# Mutating a minibinder against a rosid alpha/beta hydrolase fold-3 protein

A protein surface that combines an exposed strand with hydrophobic helices poses a double chemical problem: a binder must satisfy backbone hydrogen bonds while fitting side chains against the nonpolar surfaces on either side. Here the target was an alpha/beta hydrolase fold-3 domain-containing protein from rosids, and the binder had 66 residues. All structures and binding outcomes came from computational prediction, and none was measured experimentally.

Target sequence: MSIVAEAPGFFQLFSDGSVKRFYPESVPHSSEESLSPNGFKFKDVTIDPSKPVTARIFIPADQGSKLKLPVLVYFHGGGFCIGSTTWLGYHHFLGDFCVKSQSIIVSVDYRLAPENRLPIAYEDCYSSLEWLKQQVSYDSDPWLRAADISRIFLSGDSAGANITHQMFLLLNGVHSQP

Starting binder: EEEEEEEEEEVDDDDDDEDVDDDDNGTYRVRKLKTDDVTIIVIDLAGFPSADSFEILLKIMEKHLS

The predicted pose of the binder on its target:
Amino acid sequence: MSIVAEAPGFFQLFSDGSVKRFYPESVPHSSEESLSPNGFKFKDVTIDPSKPVTARIFIPADQGSKLKLPVLVYFHGGGFCIGSTTWLGYHHFLGDFCVKSQSIIVSVDYRLAPENRLPIAYEDCYSSLEWLKQQVSYDSDPWLRAADISRIFLSGDSAGANITHQMFLLLNGVHSQP
Amino acid sequence: EEEEEEEEEEVDDDDDDEDVDDDDNGTYRVRKLKTDDVTIIVIDLAGFPSADSFEILLKIMEKHLS
């Protein structure tokens, strides 16, 4: 009905609790692998169907005879209230990066505020790390079979950098909870 | 639980890792965490992905993969 909060051009919160978001050009979710002409392929996977939490995995299209690839887990920005793994800017940045670095990228689509206030985004992103470990340990995803999780990179921008820092604190500041 | 409040995260050595590569301008920050079997490298970026962010990430990953 009426707007009770907004970030002009990005989202509006209404008095009935609904949210309207304005997104830039995006690459839609796909459960099937998609080959990019830029030398990578990607697919969307479900980390937790009940919340939901999903991720977009990028892998170099030409893996050749490489035995193992490093893994980068990426957390997008957007003030915890906007952003998506599907945004063209993130998609192209991470896709190009996976080719250039010859790495596997896991871009996490965590739940957003205000519908899902902190610490929910932190919980979702921590769950993505547990999910990754499980996928590799149980050989559950063919793309992740090539993953070298003995050395994992975490990165993010803006709110995503805050999440990355929180992941560091959680992993470092307790008795190895992961 | 008394031993683990916040002194671990606050009083850890001055550079959470001996090989941390920080940018003095605050455009990125690198932290390293070692566990039994896993080394985790954390790279905080200041802004939306750009050509500079790309080069920073690449440089840091190459450094820590060697």
């Amino acid at each position: 009905m009426s707007i009770v909060a907004e970030a002009p051009g990005f989202f509006q919160l209404f008095s009935d609790g609904s949210v309207k978001r304005f997104y830039p050009e995006s690459v839609p979710h796909s459960s099937e692998e998609s080959l990019s002409p830029n030398g990578f392929k990607f697919k969307d996977v479900t980390i937790d169907p009940s919340k939901p939490v999903t991720a977009r995995i990028f892998i170099p299209a030409d893996q050749g005879s490489k035995l193992k690839l490093p893994v980068l887990v990426y957390f997008h920005g957007g003030g915890f209230c906007i952003g998506s793994t599907t945004w063209l800017g993130y998609h192209h940045f991470l896709g190009d990066f996976c080719v250039k670095s010859q790495s596997i990228i896991v871009s996490v689509d965590y739940r957003l505020a205000p519908e899902n206030r902190l610490p929910i985004a932190y919980e979702d992103c921590y769950s993505s790390l547990e999910w990754l470990k499980q996928q590799v340990s149980y050989d559950s995803d063919p793309w992740l079979r090539a993953a070298d999780i003995s050395r994992i990179f975490l990165s993010g921008d803006s709110a995503g950098a805050n999440i990355t820092h929180q992941m560091f604190l959680l992993l470092n500041g307790v008795h190895s909870q992961p | 639980e008394e031993e683990e409040e916040e002194e671990e995260e606050e009083v850890d050595d001055d550079d959470d890792d001996e090989d941390v590569d920080d940018d003095d301008n605050g455009t990125y920050r690198v932290r390293k965490l070692k566990t039994d079997d896993v080394t985790i490298i954390v790279i905080d970026l200041a802004g939306f992905p750009s050509a500079d962010s790309f080069e920073i990430l690449l440089k840091i990953m190459e450094k820590h993969l060697s």

Initially, the binder's second strand paired with the target strand running from Ile152 to Gly156, and its helix lay against target Phe93 and Phe97. Each step mutated the best binder so far, called the parent, and was compared with it.

## Step 1: Ser66→Asn

The binder's terminal Ser66 only grazed target Arg151. The mutation was predicted to be harmless but brought no gain, so the parent stayed. Asn66 was equally peripheral.

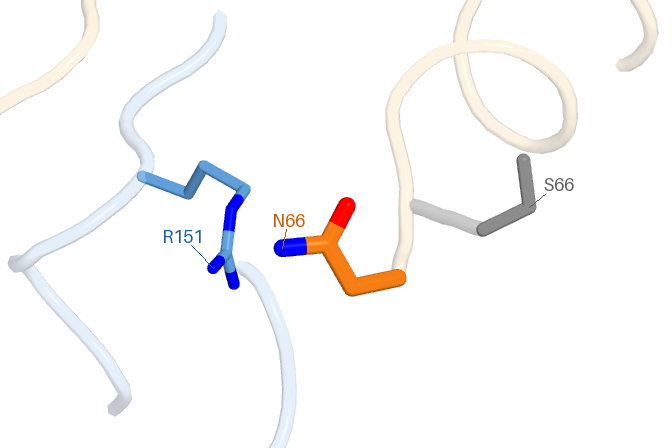
Ser66→Asn near target Arg151, with the old side chain gray, the new one orange and target residues blue. Only one of the repeated predictions is pictured each time, with dashes for its possible hydrogen bonds; a bond that most other predictions lack is treated as absent in the text.

## Step 2: Leu45→Phe/Met61→Phe

Binder Leu45 made backbone hydrogen bonds with target Gly156 and Ser158 and packed against Asp157, while Met61, in the binder's helix, touched target Phe97 and Phe153. Predicted affinity rose, and the double mutant became the parent.

Phe45 kept the same contacts, and Phe61 additionally reached target Leu72. Binder Ile43 gained packing on target Phe153 and a backbone bond to Gly156. The rings may have filled the interface better, though neither mutation could be credited alone.

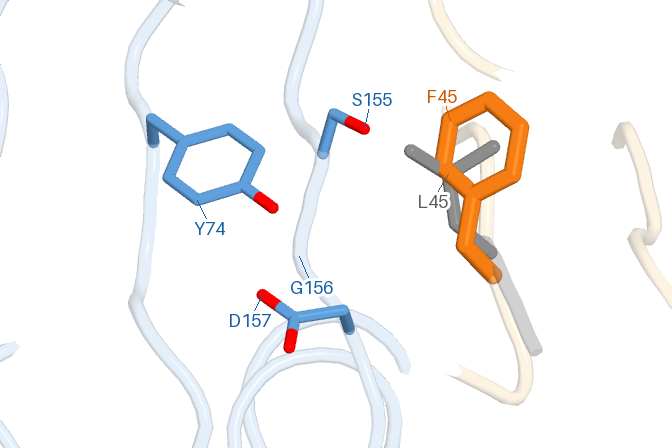
Leu45→Phe beside target Tyr74, Ser155, Gly156 and Asp157.

## Step 3: Phe48→Val

Phe48, in the loop after the binder's second strand, rested on target Gly89 and Tyr90. The modelled interaction got weaker, and the mutation was dropped. Val48 left both residues and merely brushed target Asp157, apparently offering nothing in exchange.

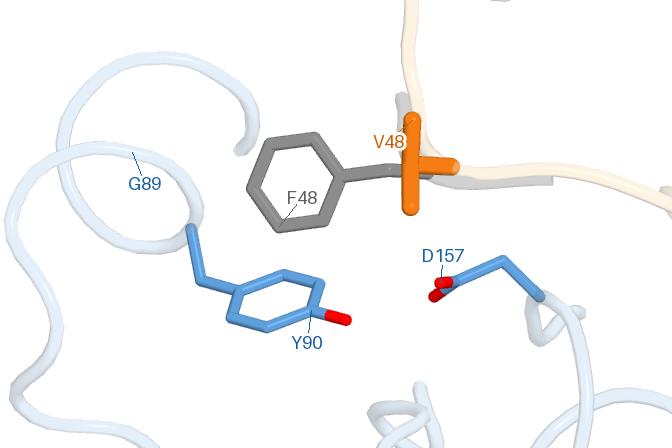
Phe48→Val with target Gly89, Tyr90 and Asp157.

## Step 4: Arg31→Glu

In the parent, Arg31 on the binder's first strand hydrogen-bonded to target His165 and packed against both it and Phe168. The charge reversal was predicted to be harmful and was not kept. Glu31 retained a hydrogen bond and the Phe168 contact but no longer packed on the histidine, suggesting that arginine's length or charge suited this spot.

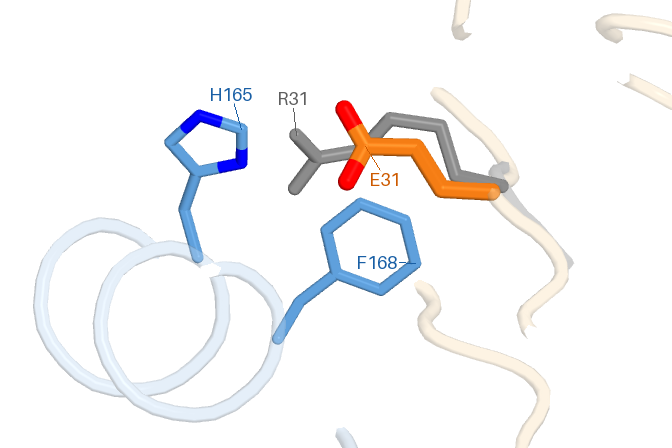
Arg31→Glu beside target His165 and Phe168.

## Step 5: Leu65→Ala

Leu65, at the end of the binder's helix, packed on target Pro70 and Phe153. Predicted affinity fell, leaving the parent in place. Ala65 still touched both and gained a backbone bond to target Arg151, while binder His64 lost its own. A methyl group probably covered this nonpolar patch less well.

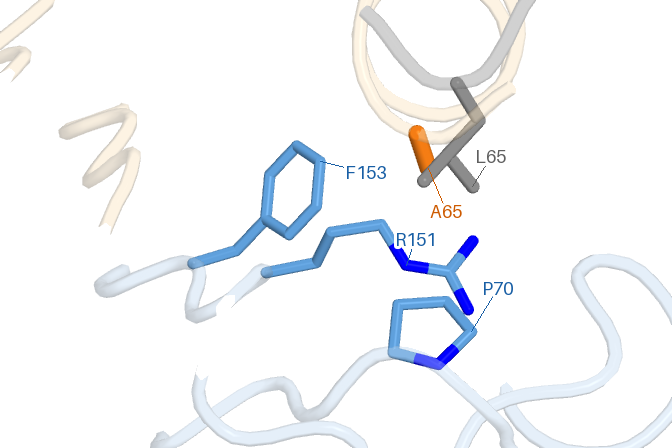
Leu65→Ala with target Pro70, Arg151 and Phe153.

## Step 6: Glu1→Asp

The binder's first residue had no persistent contact with the target. Predicted binding was essentially unchanged, and the parent stayed. Asp1 kept the charge and likewise stayed clear of the interface.

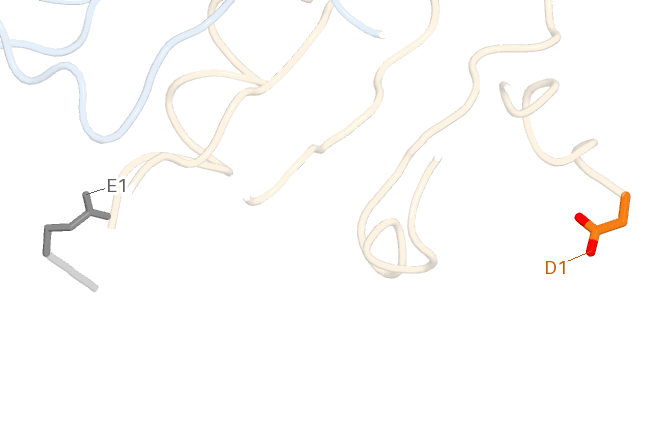
Glu1→Asp, with the old binder overlaid on the new pose and no target residue near enough to draw.

## Step 7: Phe45→Ala

Binder Phe45 lay against target Asp157, its backbone bonded to Gly156 and Ser158. The result was a predicted loss, and phenylalanine was retained. Ala45 made only glancing contacts, and its backbone bonds disappeared, as did the one from binder Ile43 to target Gly156. A large side chain seemed to hold this end of the strand in place.

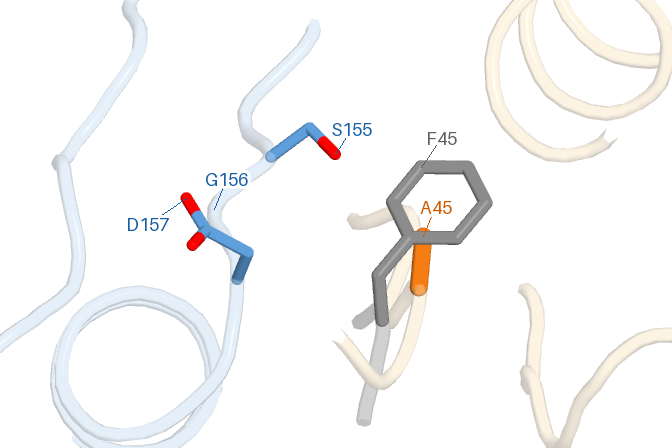
Phe45→Ala beside target Ser155, Gly156 and Asp157.

## Step 8: His64→Asn

His64, late in the binder's helix, packed on target Phe153 and made a backbone hydrogen bond to Arg151. The modelled interaction got stronger, and Asn64 was carried forward. It kept the packing but lost the bond, so the contacts did not explain the gain.

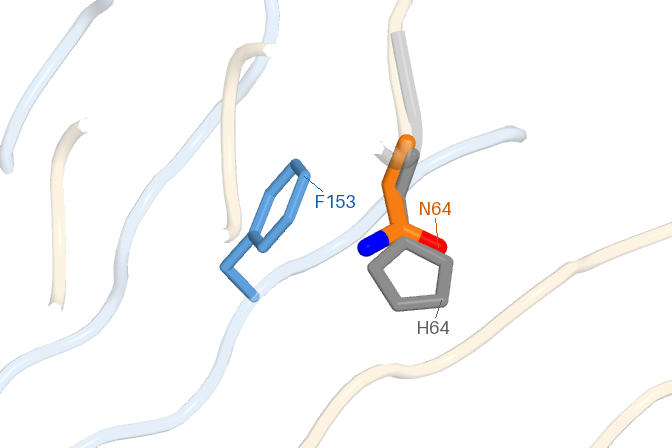
His64→Asn next to target Phe153.

## Step 9: Arg31→Glu

In the parent carrying Asn64, binder Arg31 still bonded to target His165 and packed on His165 and Phe168. Predicted affinity fell sharply, and arginine stayed.

This time Glu31 touched only Phe168. Binder Thr39 and Ile41 also lost their backbone bonds to target Ser150 and Ile152, respectively. That loosening of the strand pairing may explain why the penalty exceeded that in step 4.

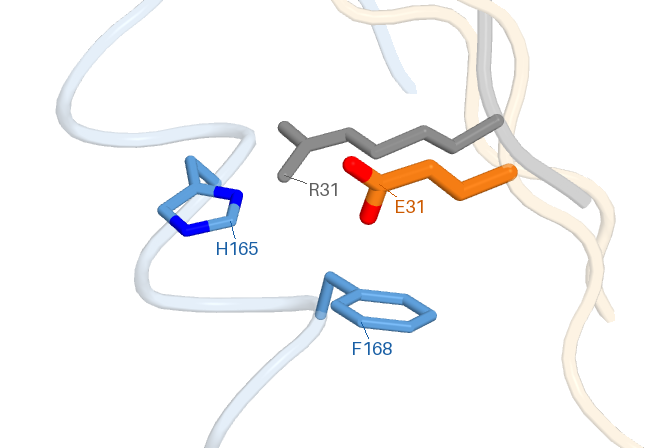
Arg31→Glu with target His165 and Phe168.

## Step 10: Glu5→Tyr/Phe54→Trp

Binder Glu5, in a loop, had no lasting target contact, whereas helical Phe54 sat among target Phe93, Asp96, Phe97 and Lys100. The pair produced a large predicted loss and was discarded. No reliable pose emerged. Tryptophan may have been too bulky for the site, but an effect of Tyr5 could not be excluded.

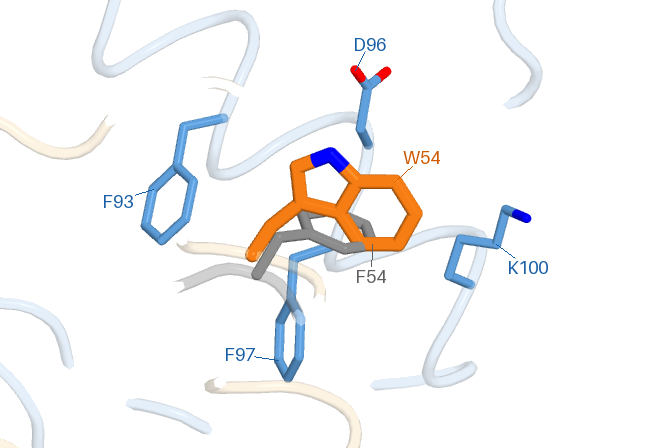
Phe54→Trp among target Phe93, Asp96, Phe97 and Lys100.

## Step 11: Phe45→Ser/Ile60→Ser

Binder Phe45 joined the strand to target Gly156, Asp157 and Ser158, and Ile60 in the helix lightly touched target Phe153. The modelled interaction became much weaker, so neither mutation was kept.

The binder shifted, leaving Ser45 without its backbone bonds and Ser60 without steady contact. Losing bulk at position 45 echoed step 7, although a polar residue at 60 may also have unsettled the helix.

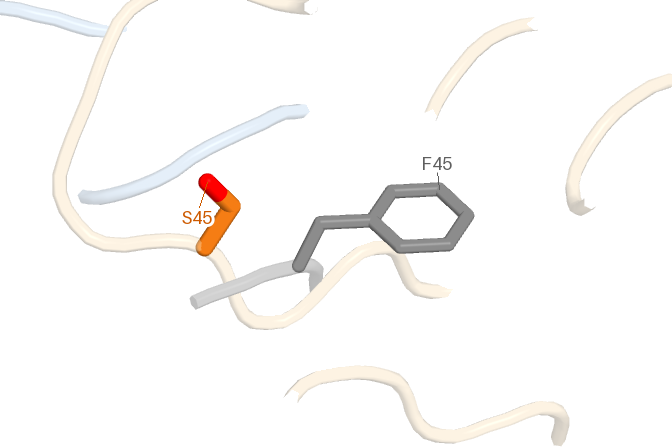
Phe45→Ser, with the old binder overlaid on the new pose and no target residue close enough to show.

## Step 12: Phe48→Pro

The binder's Phe48 still packed against target Gly89 and Tyr90. Proline was predicted to be helpful and entered the parent.

Like valine in step 3, Pro48 gave up those contacts and only skimmed target Asp157, so contacts could not account for the opposite outcomes. Proline restricts the backbone and, beside binder Pro49, may have stiffened the loop in a favorable shape.

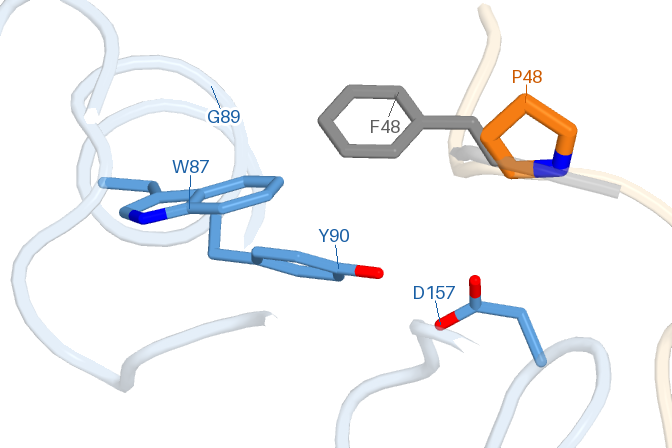
Phe48→Pro with target Trp87, Gly89, Tyr90 and Asp157.

## Step 13: Pro49→Ser/Leu65→Ile

Binder Pro49 packed on target Tyr90, Phe93 and Asp157, and Leu65 on target Pro70, Arg151 and Phe153. Predicted affinity dropped steeply, and the parent stood. The mutant could not be placed with confidence. Serine removes a rigid nonpolar ring and beta-branched isoleucine suits helices less than leucine, so either could have contributed.

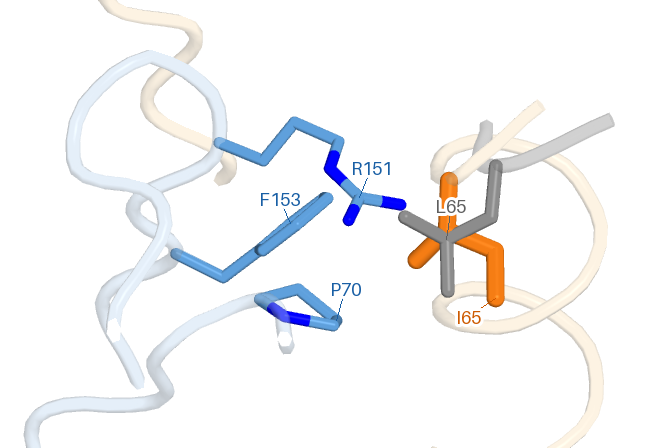
Leu65→Ile near target Pro70, Arg151 and Phe153.

## Step 14: Val42→Ala

Val42, midway along the binder's pairing strand, touched target Leu154, Thr164 and Phe168. The mutation gave a predicted gain and was adopted. Ala42 contacted only Phe168, while binder Asn64 gained a backbone bond to target Arg151. The smaller side chain may have relieved crowding against the target helix.

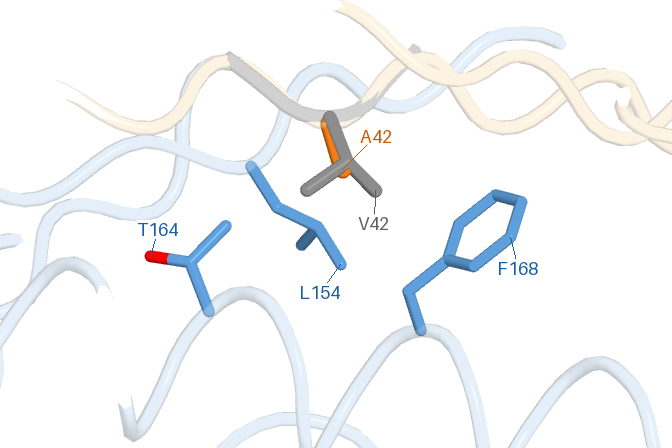
Val42→Ala facing target Leu154, Thr164 and Phe168.

## Step 15: Ala42→Leu

The binder's Ala42 packed on target Phe168 alone. Leucine was predicted to be harmful, and alanine remained. Leu42 restored the contacts with target Leu154 and Thr164. Since alanine outperformed both larger residues, space here was probably tight.

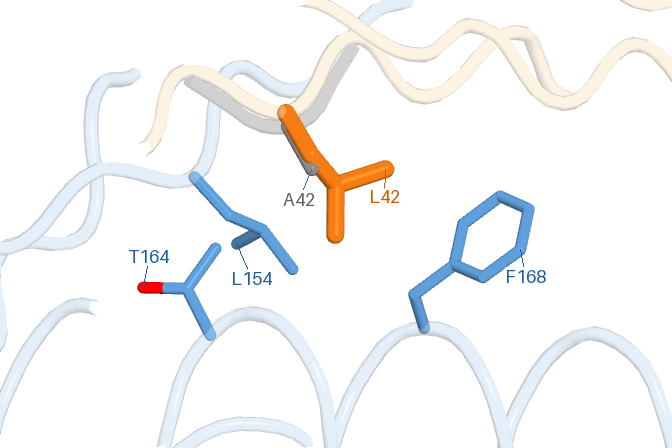
Ala42→Leu facing target Leu154, Thr164 and Phe168.

## Step 16: Leu58→Gln

Leu58, in the binder's helix, lay against target Phe97, Lys100 and Ser101. Predicted affinity held about level, and the parent was retained. Gln58 touched only Lys100, and binder Phe61 picked up target Ser101. The position was perhaps exposed enough to tolerate an amide.

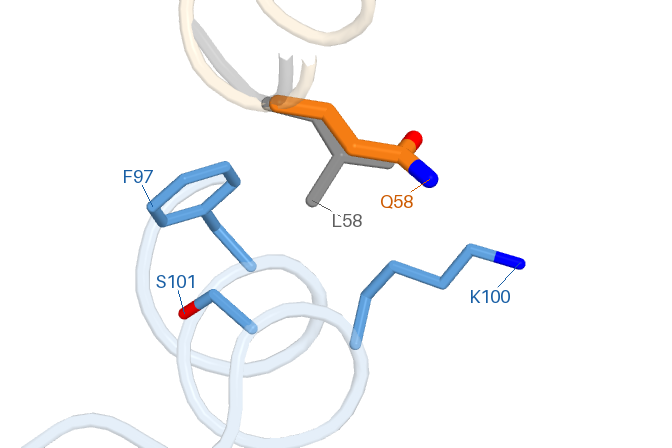
Leu58→Gln with target Phe97, Lys100 and Ser101.

## Step 17: Phe45→Tyr/Ser53→Thr

Binder Phe45 bonded to target Gly156 and Ser158 and packed on Asp157, while Ser53 in the helix grazed target Phe93. The modelled interaction weakened, and the pair was set aside. Both new residues kept their predecessors' contacts, leaving the loss unexplained. Tyrosine's hydroxyl or threonine's branching might have been responsible.

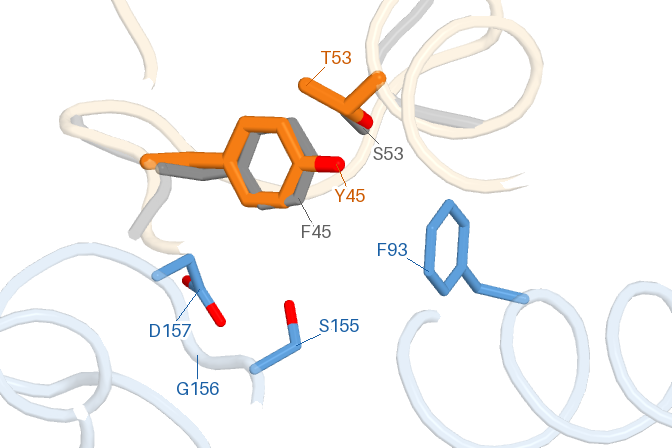
Phe45→Tyr/Ser53→Thr with target Phe93, Ser155, Gly156 and Asp157.

## Step 18: Asp14→Ala

Asp14 sat in an acidic binder loop with no regular target contact. Its replacement was predicted to be harmless, without improving on the parent, which stayed. Ala14 also remained off the interface.

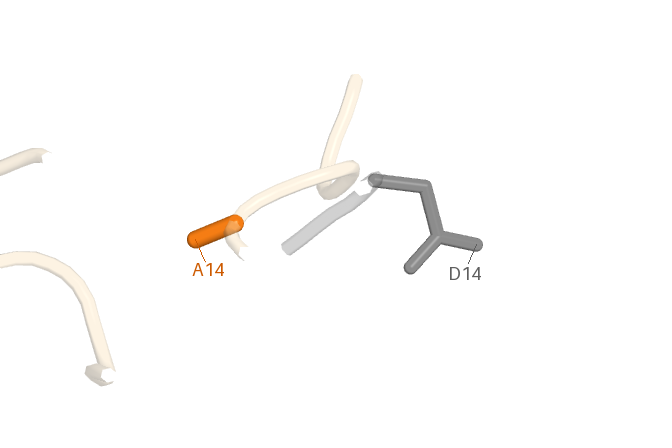
Asp14→Ala, with the old binder overlaid on the new pose and no target residue within drawing range.

## The final design

The best design was the parent formed in step 14, carrying Val42→Ala/Leu45→Phe/Phe48→Pro/Met61→Phe/His64→Asn. Its predicted binding was far stronger than the starting binder's, and its interface was modelled with confidence.

Final binder: EEEEEEEEEEVDDDDDDEDVDDDDNGTYRVRKLKTDDVTIIAIDFAGPPSADSFEILLKIFEKNLS

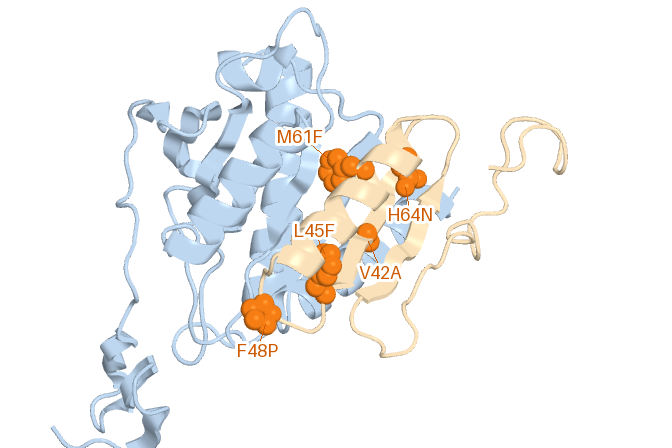
The final complex, with the target pale blue, the binder pale orange and side chains that differ from the start as orange spheres.

## What this target wants from a binder

The predictions favored a strand, binder residues 39 to 45, paired through its backbone with the target from Ser150 to Ser158. Along it they preferred a small alanine at 42, facing target Phe168, and a bulky phenylalanine at 45. Binder Arg31 suited target His165, and proline was the best residue tried at loop position 48.

Binder Pro49, Phe54, Leu57, Phe61 and Leu65 covered the hydrophobic surface formed by target Tyr90, Phe93, Phe97, Phe153, Leu72 and Pro70, although only Leu65 was tested alone. Asparagine was preferred to histidine at binder position 64, while positions 1, 14, 58 and 66 tolerated the mutations tried.

The predictions argued against glutamate at 31, larger residues at 42, valine at 48 and alanine at 45 or 65. Ser45, Tyr45, Ser49 and Trp54 appeared only in double mutants with predicted losses, so they and their partner mutations remained suspect rather than individually ruled out.